Biochemist: Which surface of the target does the binder cover?

Structural biologist: A stretch of strands and loops on a 2'-5' RNA ligase family protein from a Bacillota bacterium. It mixes aromatic and other nonpolar side chains with many arginines and lysines. The structures and binding effects we discuss all come from computer prediction, not from experiments.

Biochemist: The target sequence is: MAEFFLGITLPDDINKEVEAWRRRFKAPKTPPHITLIPPFRWDLDERKLRKVLQETAIRHQVFELSCRGIGHFGRSVIFIDIEENQALFGLQRDLSGVLEHFGIKPERRRYHPHLTLATRLRGDKYDLYLEQLMGYNPKYSFDCRSVAVFTLVTANNLKQWQQVYALPLKE

The starting design, a 72-residue minibinder, is: MKDYRDLTREELLRFLEDPEYADEEGYELLNYDVDHMEWAFYPKDYNVYAYVNIRSGVITFQNDDFEEEYEF

This is the structural model for those sequences.
């Protein structure tokens, strides 16, 4: 039995910039990403998972994403904000819907896409990191061309997420 | 309303399974942190953050003044 999450990865130039910030803020090793579906367990054949997700993804056209500005959840998480995007919300909704058919409960709260820079912050680190981000006004735009699929792997008693494939959208 | 430190394992598991129920009980789901493998909740009536790790069975309550961990 395996665990997966679904996300959107970044083009190389944006990825490197975001990784530099994440390393400065002591982020763990998971690659920068925008989460579509949080972790879920899959008890069936993994080829079935890939098939149903691919059938869903291919019905969605490639679309442009725009990342802008710095946001936060409380004083706990600092992130690069994502502009509202009906294509993104539609993709997220449809992926959640197909997984619900297989007993994976959808998140019922409004989807808030974001690109995490730091998590589990305390007041001193939160204030420090926001100050370091002063003057940084990220305005990225790029195409989402696929859904990245991550699985949880264990090596040397350490658990980490590894991307195992990507599911193309319709060109 | 029950003190956040008195939450039971069953209540925490129910929050994770039904975020709308959690919200009605005063716990706002903020985020899933894939790096820490934790669900982040904000108890609306308290000045703390709750980080729930199902895999380890540990919940952490944290604010500017303290950090406390409990097994659930």
């Amino acid at each position: 039995m395996a665990e997966f999450f679904l996300g959107i990865t970044l083009p190389d130039d944006i990825n490197k910039e975001v990784e530099a910030w994440r390393r400065r803020f002591k982020a763990p090793k998971t690659p920068p990403h925008i989460t579509l579906i949080p972790p879920f367990r899959w008890d069936l054949d993994e080829r079935k998972l890939r098939k149903v997700l691919q059938e869903t993804a291919i019905r969605h056209q490639v679309f442009e994403l725009s990342c802008r500005g710095i946001g936060h959840f409380g004083r706990s998480v600092i992130f690069i904000d994502i502009e509202e995007n009906q294509a993104l919300f539609g993709l997220q909704r449809d992926l959640s819907g197909v997984l619900e058919h297989f007993g994976i409960k959808p998140e019922r709260r409004r989807y808030h896409p974001h690109l995490t820079l730091a998590t589990r912050l305390r007041g001193d680190k939160y204030d420090l990191y926001l100050e370091q981000l002063m003057g940084y006004n990220p305005k990225y735009s790029f195409d989402c061309r696929s859904v990245a699929v991550f699985t949880l792997v264990t090596a040397n008693n350490l658990k980490q997420w590894q991307q195992v494939y990507a599911l193309p959208l319709k060109e | 309303m029950k003190d956040y430190r008195d939450l039971t394992r069953e209540e925490l598991l129910r929050f994770l399974e039904d975020p709308e129920y959690a919200d009605e009980e005063g716990y706002e789901l903020l985020n899933y942190d894939v790096d820490h493998m934790e669900w982040a909740f904000y108890p609306k009536d308290y000045n703390v953050y709750a980080y729930v790790n199902i895999r380890s069975g540990v919940i952490t309550f944290q604010n500017d003044d303290f950090e406390e961990e409990y097994e659930f």

The first mutant changes D to Y at position 23, in the binder's second helix. What happens?

Structural biologist: It ranks lower than the starting design, which remains our working design. D23 only grazes the target's R109, and the mutant has no reliable predicted pose. Losing a negative charge near an arginine may matter, but so faint a contact explains little.

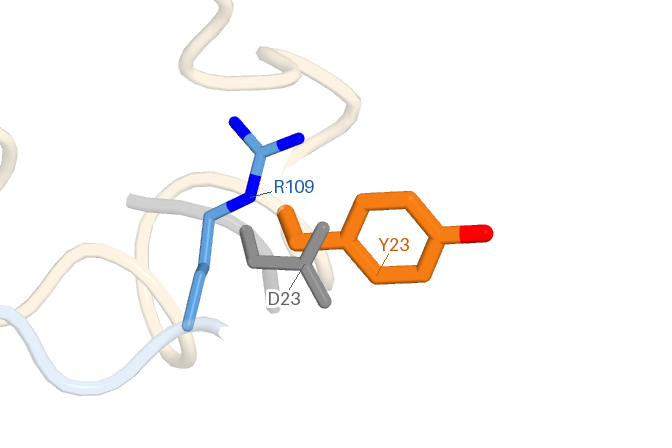
D to Y at position 23 beside the target's R109, with the old side chain gray, the new one orange and target residues blue. These views use one predicted model apiece and draw its polar contacts as dashes; only those that persist from model to model count as bonds in the text.

Biochemist: What about Y to F at position 51, in the third strand?

Structural biologist: Predicted binding is reduced. The binder's Y51 hydrogen-bonds to the target's S76 and rests against R120. The mutant cannot be placed with confidence, but phenylalanine lacks only the hydroxyl, so that hydrogen bond probably matters.

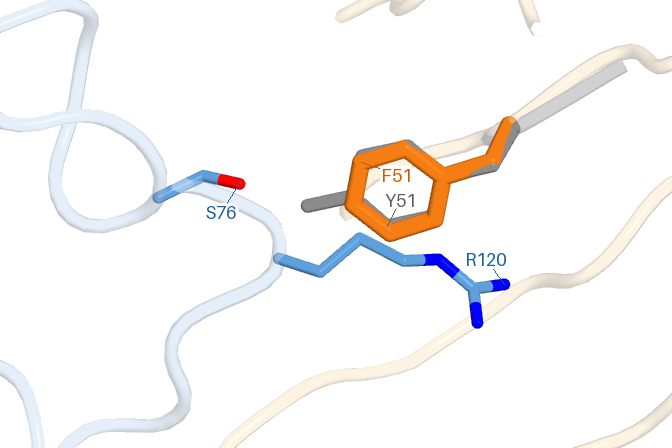
Y to F at position 51, with the target's S76 and R120.

Biochemist: And Y to T at position 49, on the same strand?

Structural biologist: The calculation disfavors it. Y49 lies against the target's G74 and S76 and hydrogen-bonds to the backbone of R75. The mutant's pose is uncertain; threonine keeps a hydroxyl but is presumably too short to reach that loop.

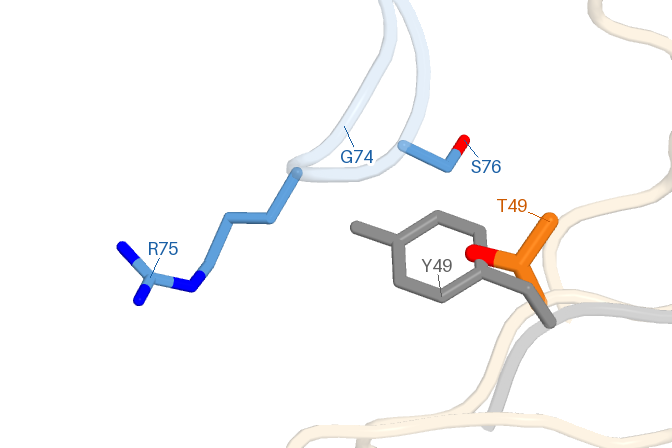
Y to T at position 49, with the target's G74, R75 and S76.

Biochemist: How does E to A at position 38, in the second strand, fare?

Structural biologist: It is predicted to impair binding. E38 forms a salt bridge with the target's R120, which alanine cannot do. No dependable pose emerges, suggesting that this charge pair helps hold the binder in place.

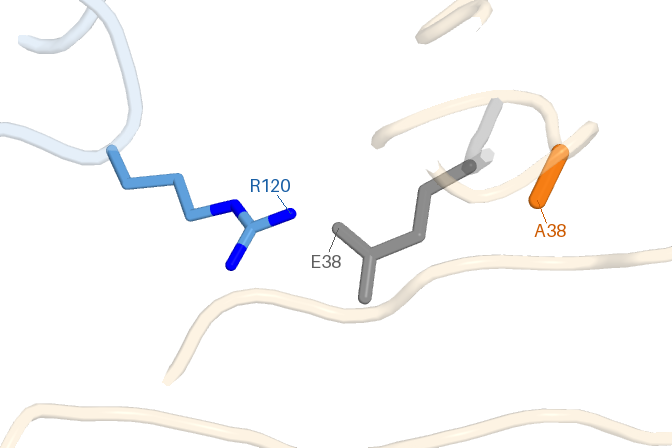
E to A at position 38, with the target's R120.

Biochemist: Take two loop changes together: H to A at position 36 and R to E at position 55.

Structural biologist: That mutant ranks lower. H36 leans on the target's R120, while R55 pairs with E3 and touches L152 and K159, despite sharing the lysine's charge. Alanine offers less surface, and glutamate could repel E3. The mutant's placement is unclear, and either change could be responsible.

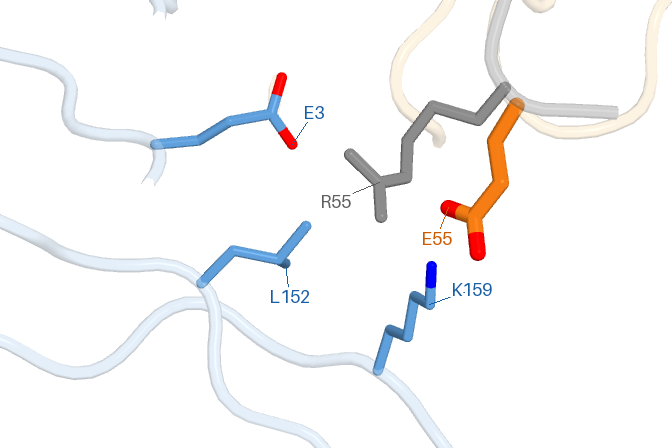
R to E at position 55, overlaid on the earlier design's pose, with the target's E3, L152 and K159.

Biochemist: What does N to Y at position 31, in the first strand, do?

Structural biologist: Predicted binding is improved, and this becomes the working design. N31 touches the target's F73 and hydrogen-bonds to H114. Tyrosine gives up that bond but keeps F73, adds packing against S76, V77 and T119, and hydrogen-bonds to S76 and to the backbones of S76 and R120. The ring seems to fill space that asparagine leaves open while still satisfying polar partners.

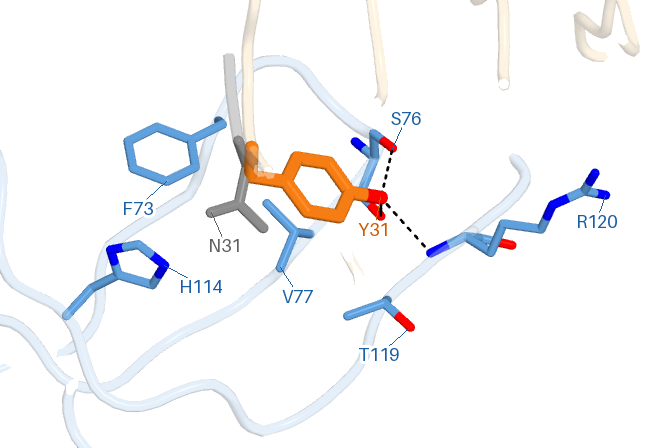
N to Y at position 31, with the target's F73, S76, V77, H114, T119 and R120.

Biochemist: Now Y to R at position 32, in the first strand, with E to G at position 67, in the fifth.

Structural biologist: The pair is computed to be strongly unfavorable. Y32 sits against the target's P39, and E67 forms a salt bridge with R120. The mutant, which has no trustworthy pose, loses both a ring and an acid and brings positive charge to a basic surface. Any of these could contribute.

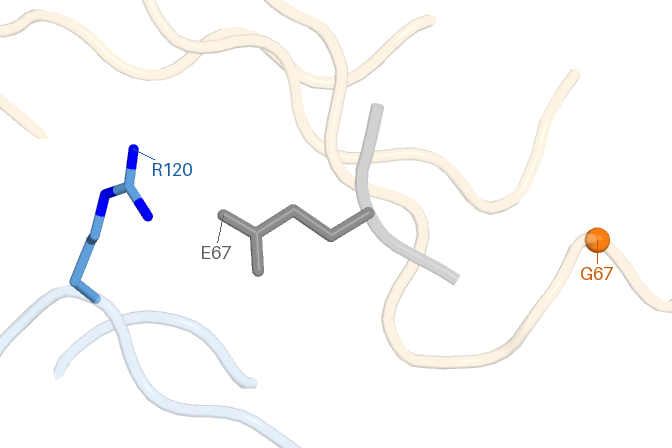
E to G at position 67, overlaid on the earlier design's pose, with the target's R120.

Biochemist: What about E to D at position 17, in the first helix, with D to N at position 35, in a loop?

Structural biologist: It ranks far lower. E17 pairs with the target's K105. D35 nestles against P28 and K29, hydrogen-bonding to T30 and to the backbones of K29 and T30. Backbone NH groups suit a carboxylate, so neutral asparagine may fit less well, though the shorter acid at 17 could also count. The new contacts are unknown because the pose is unreliable.

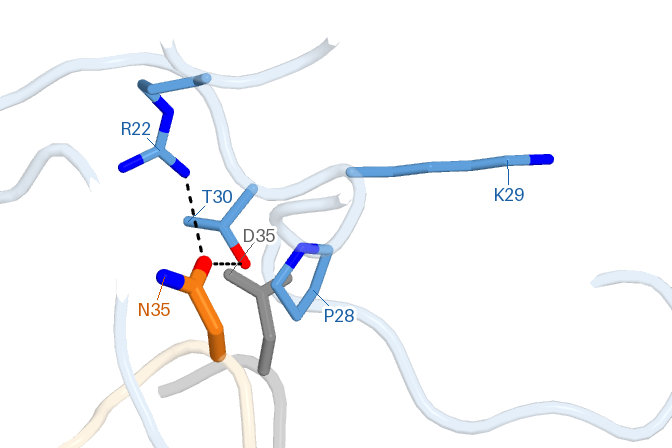
D to N at position 35, with the target's R22, P28, K29 and T30.

Biochemist: And I to P at position 54, in a loop, with Q to R at position 62, in the fourth strand?

Structural biologist: Predicted binding is essentially unchanged, so the working design stays. Neither residue at 54 touches the target consistently. Arginine at 62 keeps glutamine's packing on the target's R122 and adds a hydrogen bond to the R120 backbone, but brings like charge near both arginines. The binder's E17 also stops packing on K105, and its Y31 on S76. Gains and losses may cancel.

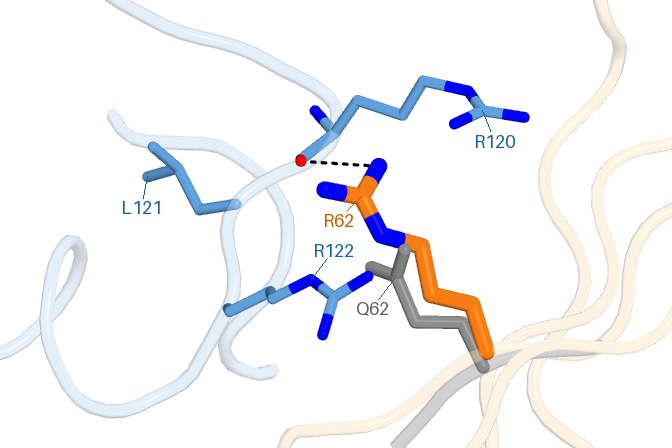
Q to R at position 62, with the target's R120, L121 and R122.

Biochemist: Suppose we combine E to A at position 17 with N to F at position 63, in the fourth strand.

Structural biologist: Predicted binding is sharply reduced. Alanine cannot keep E17's salt bridge to the target's K105, and phenylalanine adds bulk where N63 just brushes R122. With no convincing pose, the two effects cannot be separated.

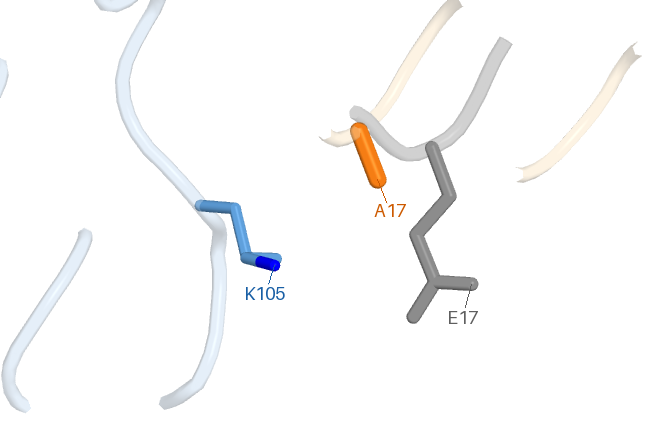
E to A at position 17, with the target's K105.

Biochemist: How about D to I at position 33, in the first strand, with D to Q at position 35?

Structural biologist: The calculation strongly disfavors them. D33 touches and hydrogen-bonds to the target's T119, and isoleucine's side chain cannot make that bond. Glutamine removes the charge facing the K29 and T30 backbone. The mutant finds no clear pose, and either lost acid might explain it.

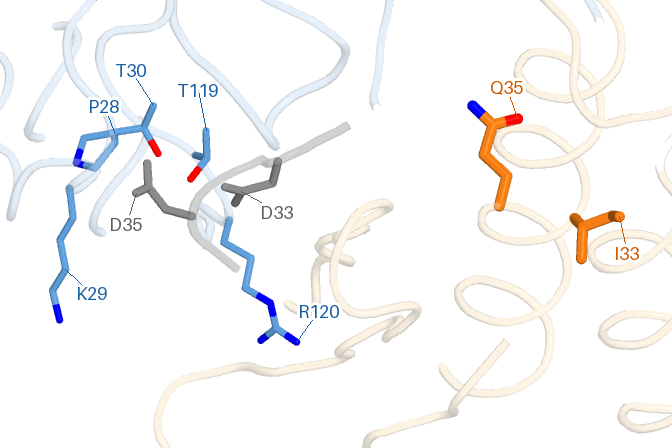
D to I at position 33 and D to Q at position 35, overlaid on the earlier design's pose, with the target's P28, K29, T30, T119 and R120.

Biochemist: What of L to Q at position 30, in the first strand, with Y to Q at position 51?

Structural biologist: Together they are predicted to impair binding severely. L30 makes a nonpolar contact with the target's F73, for which glutamine is probably a poorer match. At 51, glutamine can hydrogen-bond but lacks tyrosine's reach and its flat face against R120. The pose is too uncertain to apportion the loss.

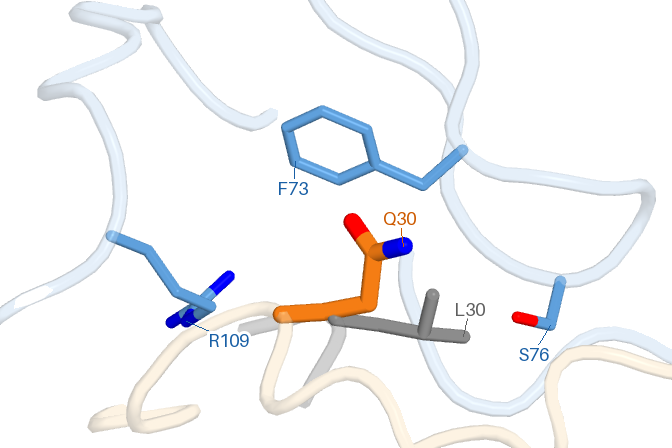
L to Q at position 30, with the target's F73, S76 and R109.

Biochemist: Next is E to D at position 20, in the second helix, with D to P at position 33.

Structural biologist: This ranks much lower. E20 hardly reaches the target's R108, whereas D33 bonds to T119. The mutant has no credible pose. I suspect the proline, which removes the carboxylate and can distort a strand, but it is not tested alone.

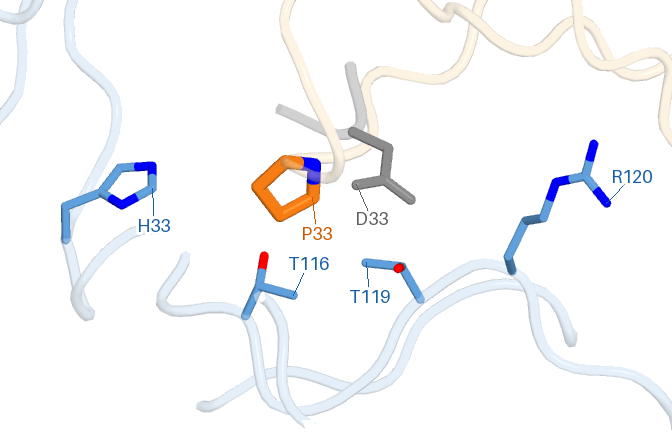
D to P at position 33, overlaid on the earlier design's pose, with the target's H33, T116, T119 and R120.

Biochemist: And Y to V at position 49?

Structural biologist: It is computed to be unfavorable. Valine suits strands, but cannot reproduce Y49's hydrogen bond to the target's R75 backbone and offers less surface to S76. The pose is again doubtful. Like threonine, it is probably too short.

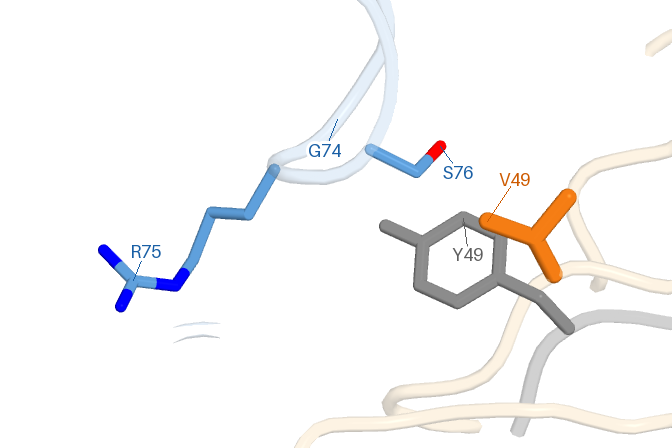
Y to V at position 49, with the target's G74, R75 and S76.

Biochemist: What happens with R to Y at position 55 plus Q to R at position 62?

Structural biologist: The calculation favors this mutant, and both changes enter the working design. Tyrosine replaces R55's salt bridge to the target's E3 with a hydrogen bond and lies against E3, L152 and K159, without arginine's like charge beside K159. R62 again bonds to the R120 backbone and packs on R122, close to both positive charges.

Elsewhere, the binder's D18 pairs with K105 as E17's packing there fades, and its Y32 gains packing and a hydrogen bond with the target's W161, while its V34 loses a backbone bond to that residue. Since R62 brings no net gain alongside P54, Y55 is the likelier contributor, though neither is isolated.

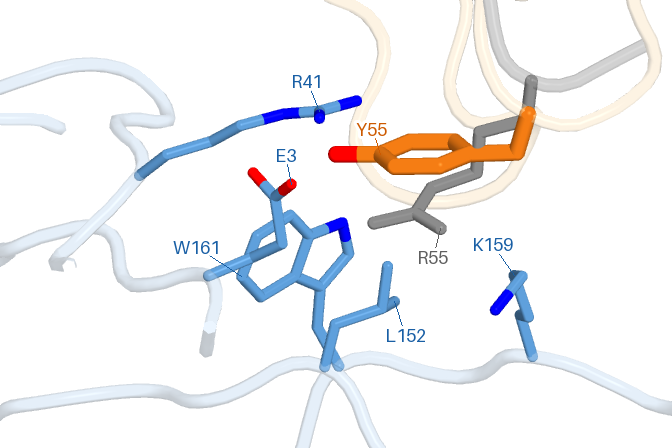
R to Y at position 55, with the target's E3, R41, L152, K159 and W161.

Biochemist: Consider V to Y at position 34 with D to E at position 35, neighbors in a loop.

Structural biologist: They are predicted to improve binding, and the working design takes both. Y34 keeps valine's contacts with the target's F5, T30, H33 and W161, adds P39 and hydrogen-bonds to T35. E35 preserves aspartate's contacts with P28, K29 and T30 and forms a salt bridge with R22. A fuller fit and a longer acid could both help.

The binder also gains contacts from E20 to R108, E28 to R109 and M37 to W161, while Y32 loses its hydrogen bond to W161.

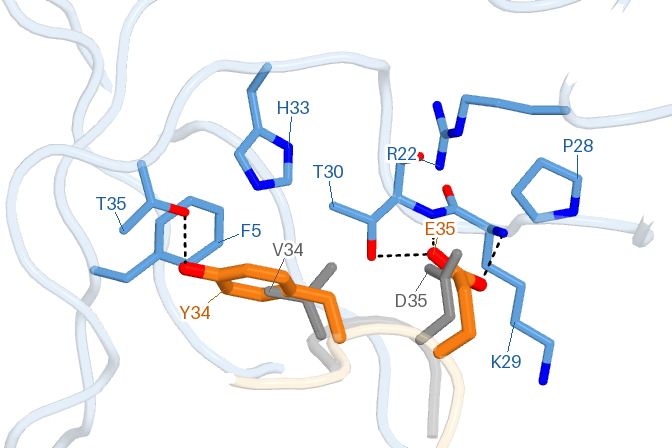
V to Y at position 34 and D to E at position 35, with the target's F5, R22, P28, K29, T30, H33 and T35.

Biochemist: What about E to D at position 20 with R to E at position 62?

Structural biologist: Predicted binding stays about level, so neither is kept. E62 trades the backbone hydrogen bond for a salt bridge with the target's R120 and still touches R122. D20 loses the salt bridge to R108 and only skims R108 and R109. The binder's P19 gains contact with E107, but its E38 no longer packs on R120 and its T60 loses a hydrogen bond there. These shifts may offset the better charge match.

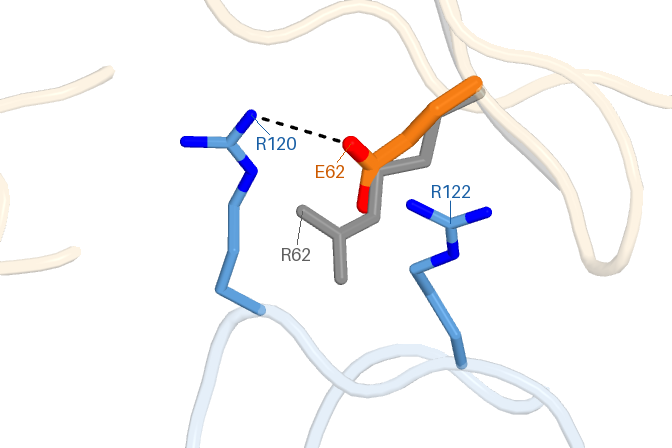
R to E at position 62, with the target's R120 and R122.

Biochemist: And Y to N at position 55 with N to Y at position 63?

Structural biologist: That mutant ranks far lower. Asparagine is probably too small to span the target's E3, L152 and K159 as Y55 does. N63 bonds to R122 through its backbone, an arrangement that a bulky ring might disturb. Without a reliable pose, both remain suspects.

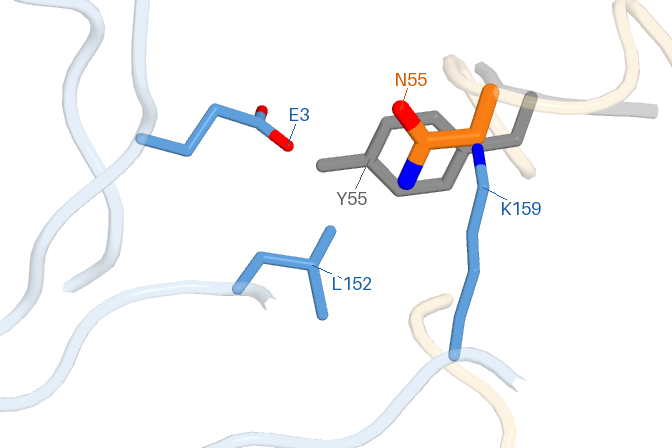
Y to N at position 55, with the target's E3, L152 and K159.

Biochemist: Which design is best overall?

Structural biologist: The working design, carrying N to Y at position 31, V to Y at 34, D to E at 35, R to Y at 55 and Q to R at 62. It ranks far higher than the start, and its interface is predicted with confidence. Its sequence is: MKDYRDLTREELLRFLEDPEYADEEGYELLYYDYEHMEWAFYPKDYNVYAYVNIYSGVITFRNDDFEEEYEF

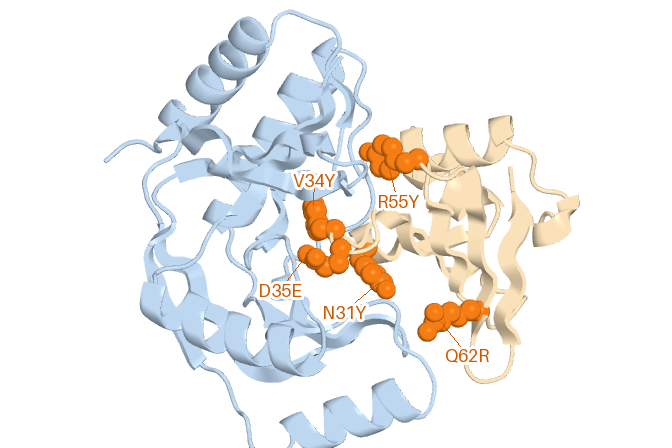
The whole final complex, with the target pale blue, the binder pale orange and side chains that differ from the start as orange spheres.

Biochemist: So what does this target want from a binder?

Structural biologist: The predictions favor tyrosines that combine packing with hydrogen bonding: binder position 31 against the target's F73, V77 and T119, and positions 49 and 51 around R75 and S76. These have support from single changes. Tyrosines at 34, among F5, H33 and P39, and at 55, across E3, L152 and K159, are favored as parts of pairs.

They also favor acids, most clearly at binder position 38 facing the target's R120, and probably at 35 beside R22 and the K29–T30 backbone and at 33 by T119. Position 62 appears to tolerate either charge.

On these predictions, avoid short side chains at 49, dropping the hydroxyl at 51, and removing the acid at 38 or replacing the one at 23 with tyrosine. Neutral residues at 33 or 35 and aromatic ones at 63 also look risky, though that evidence comes only from paired changes.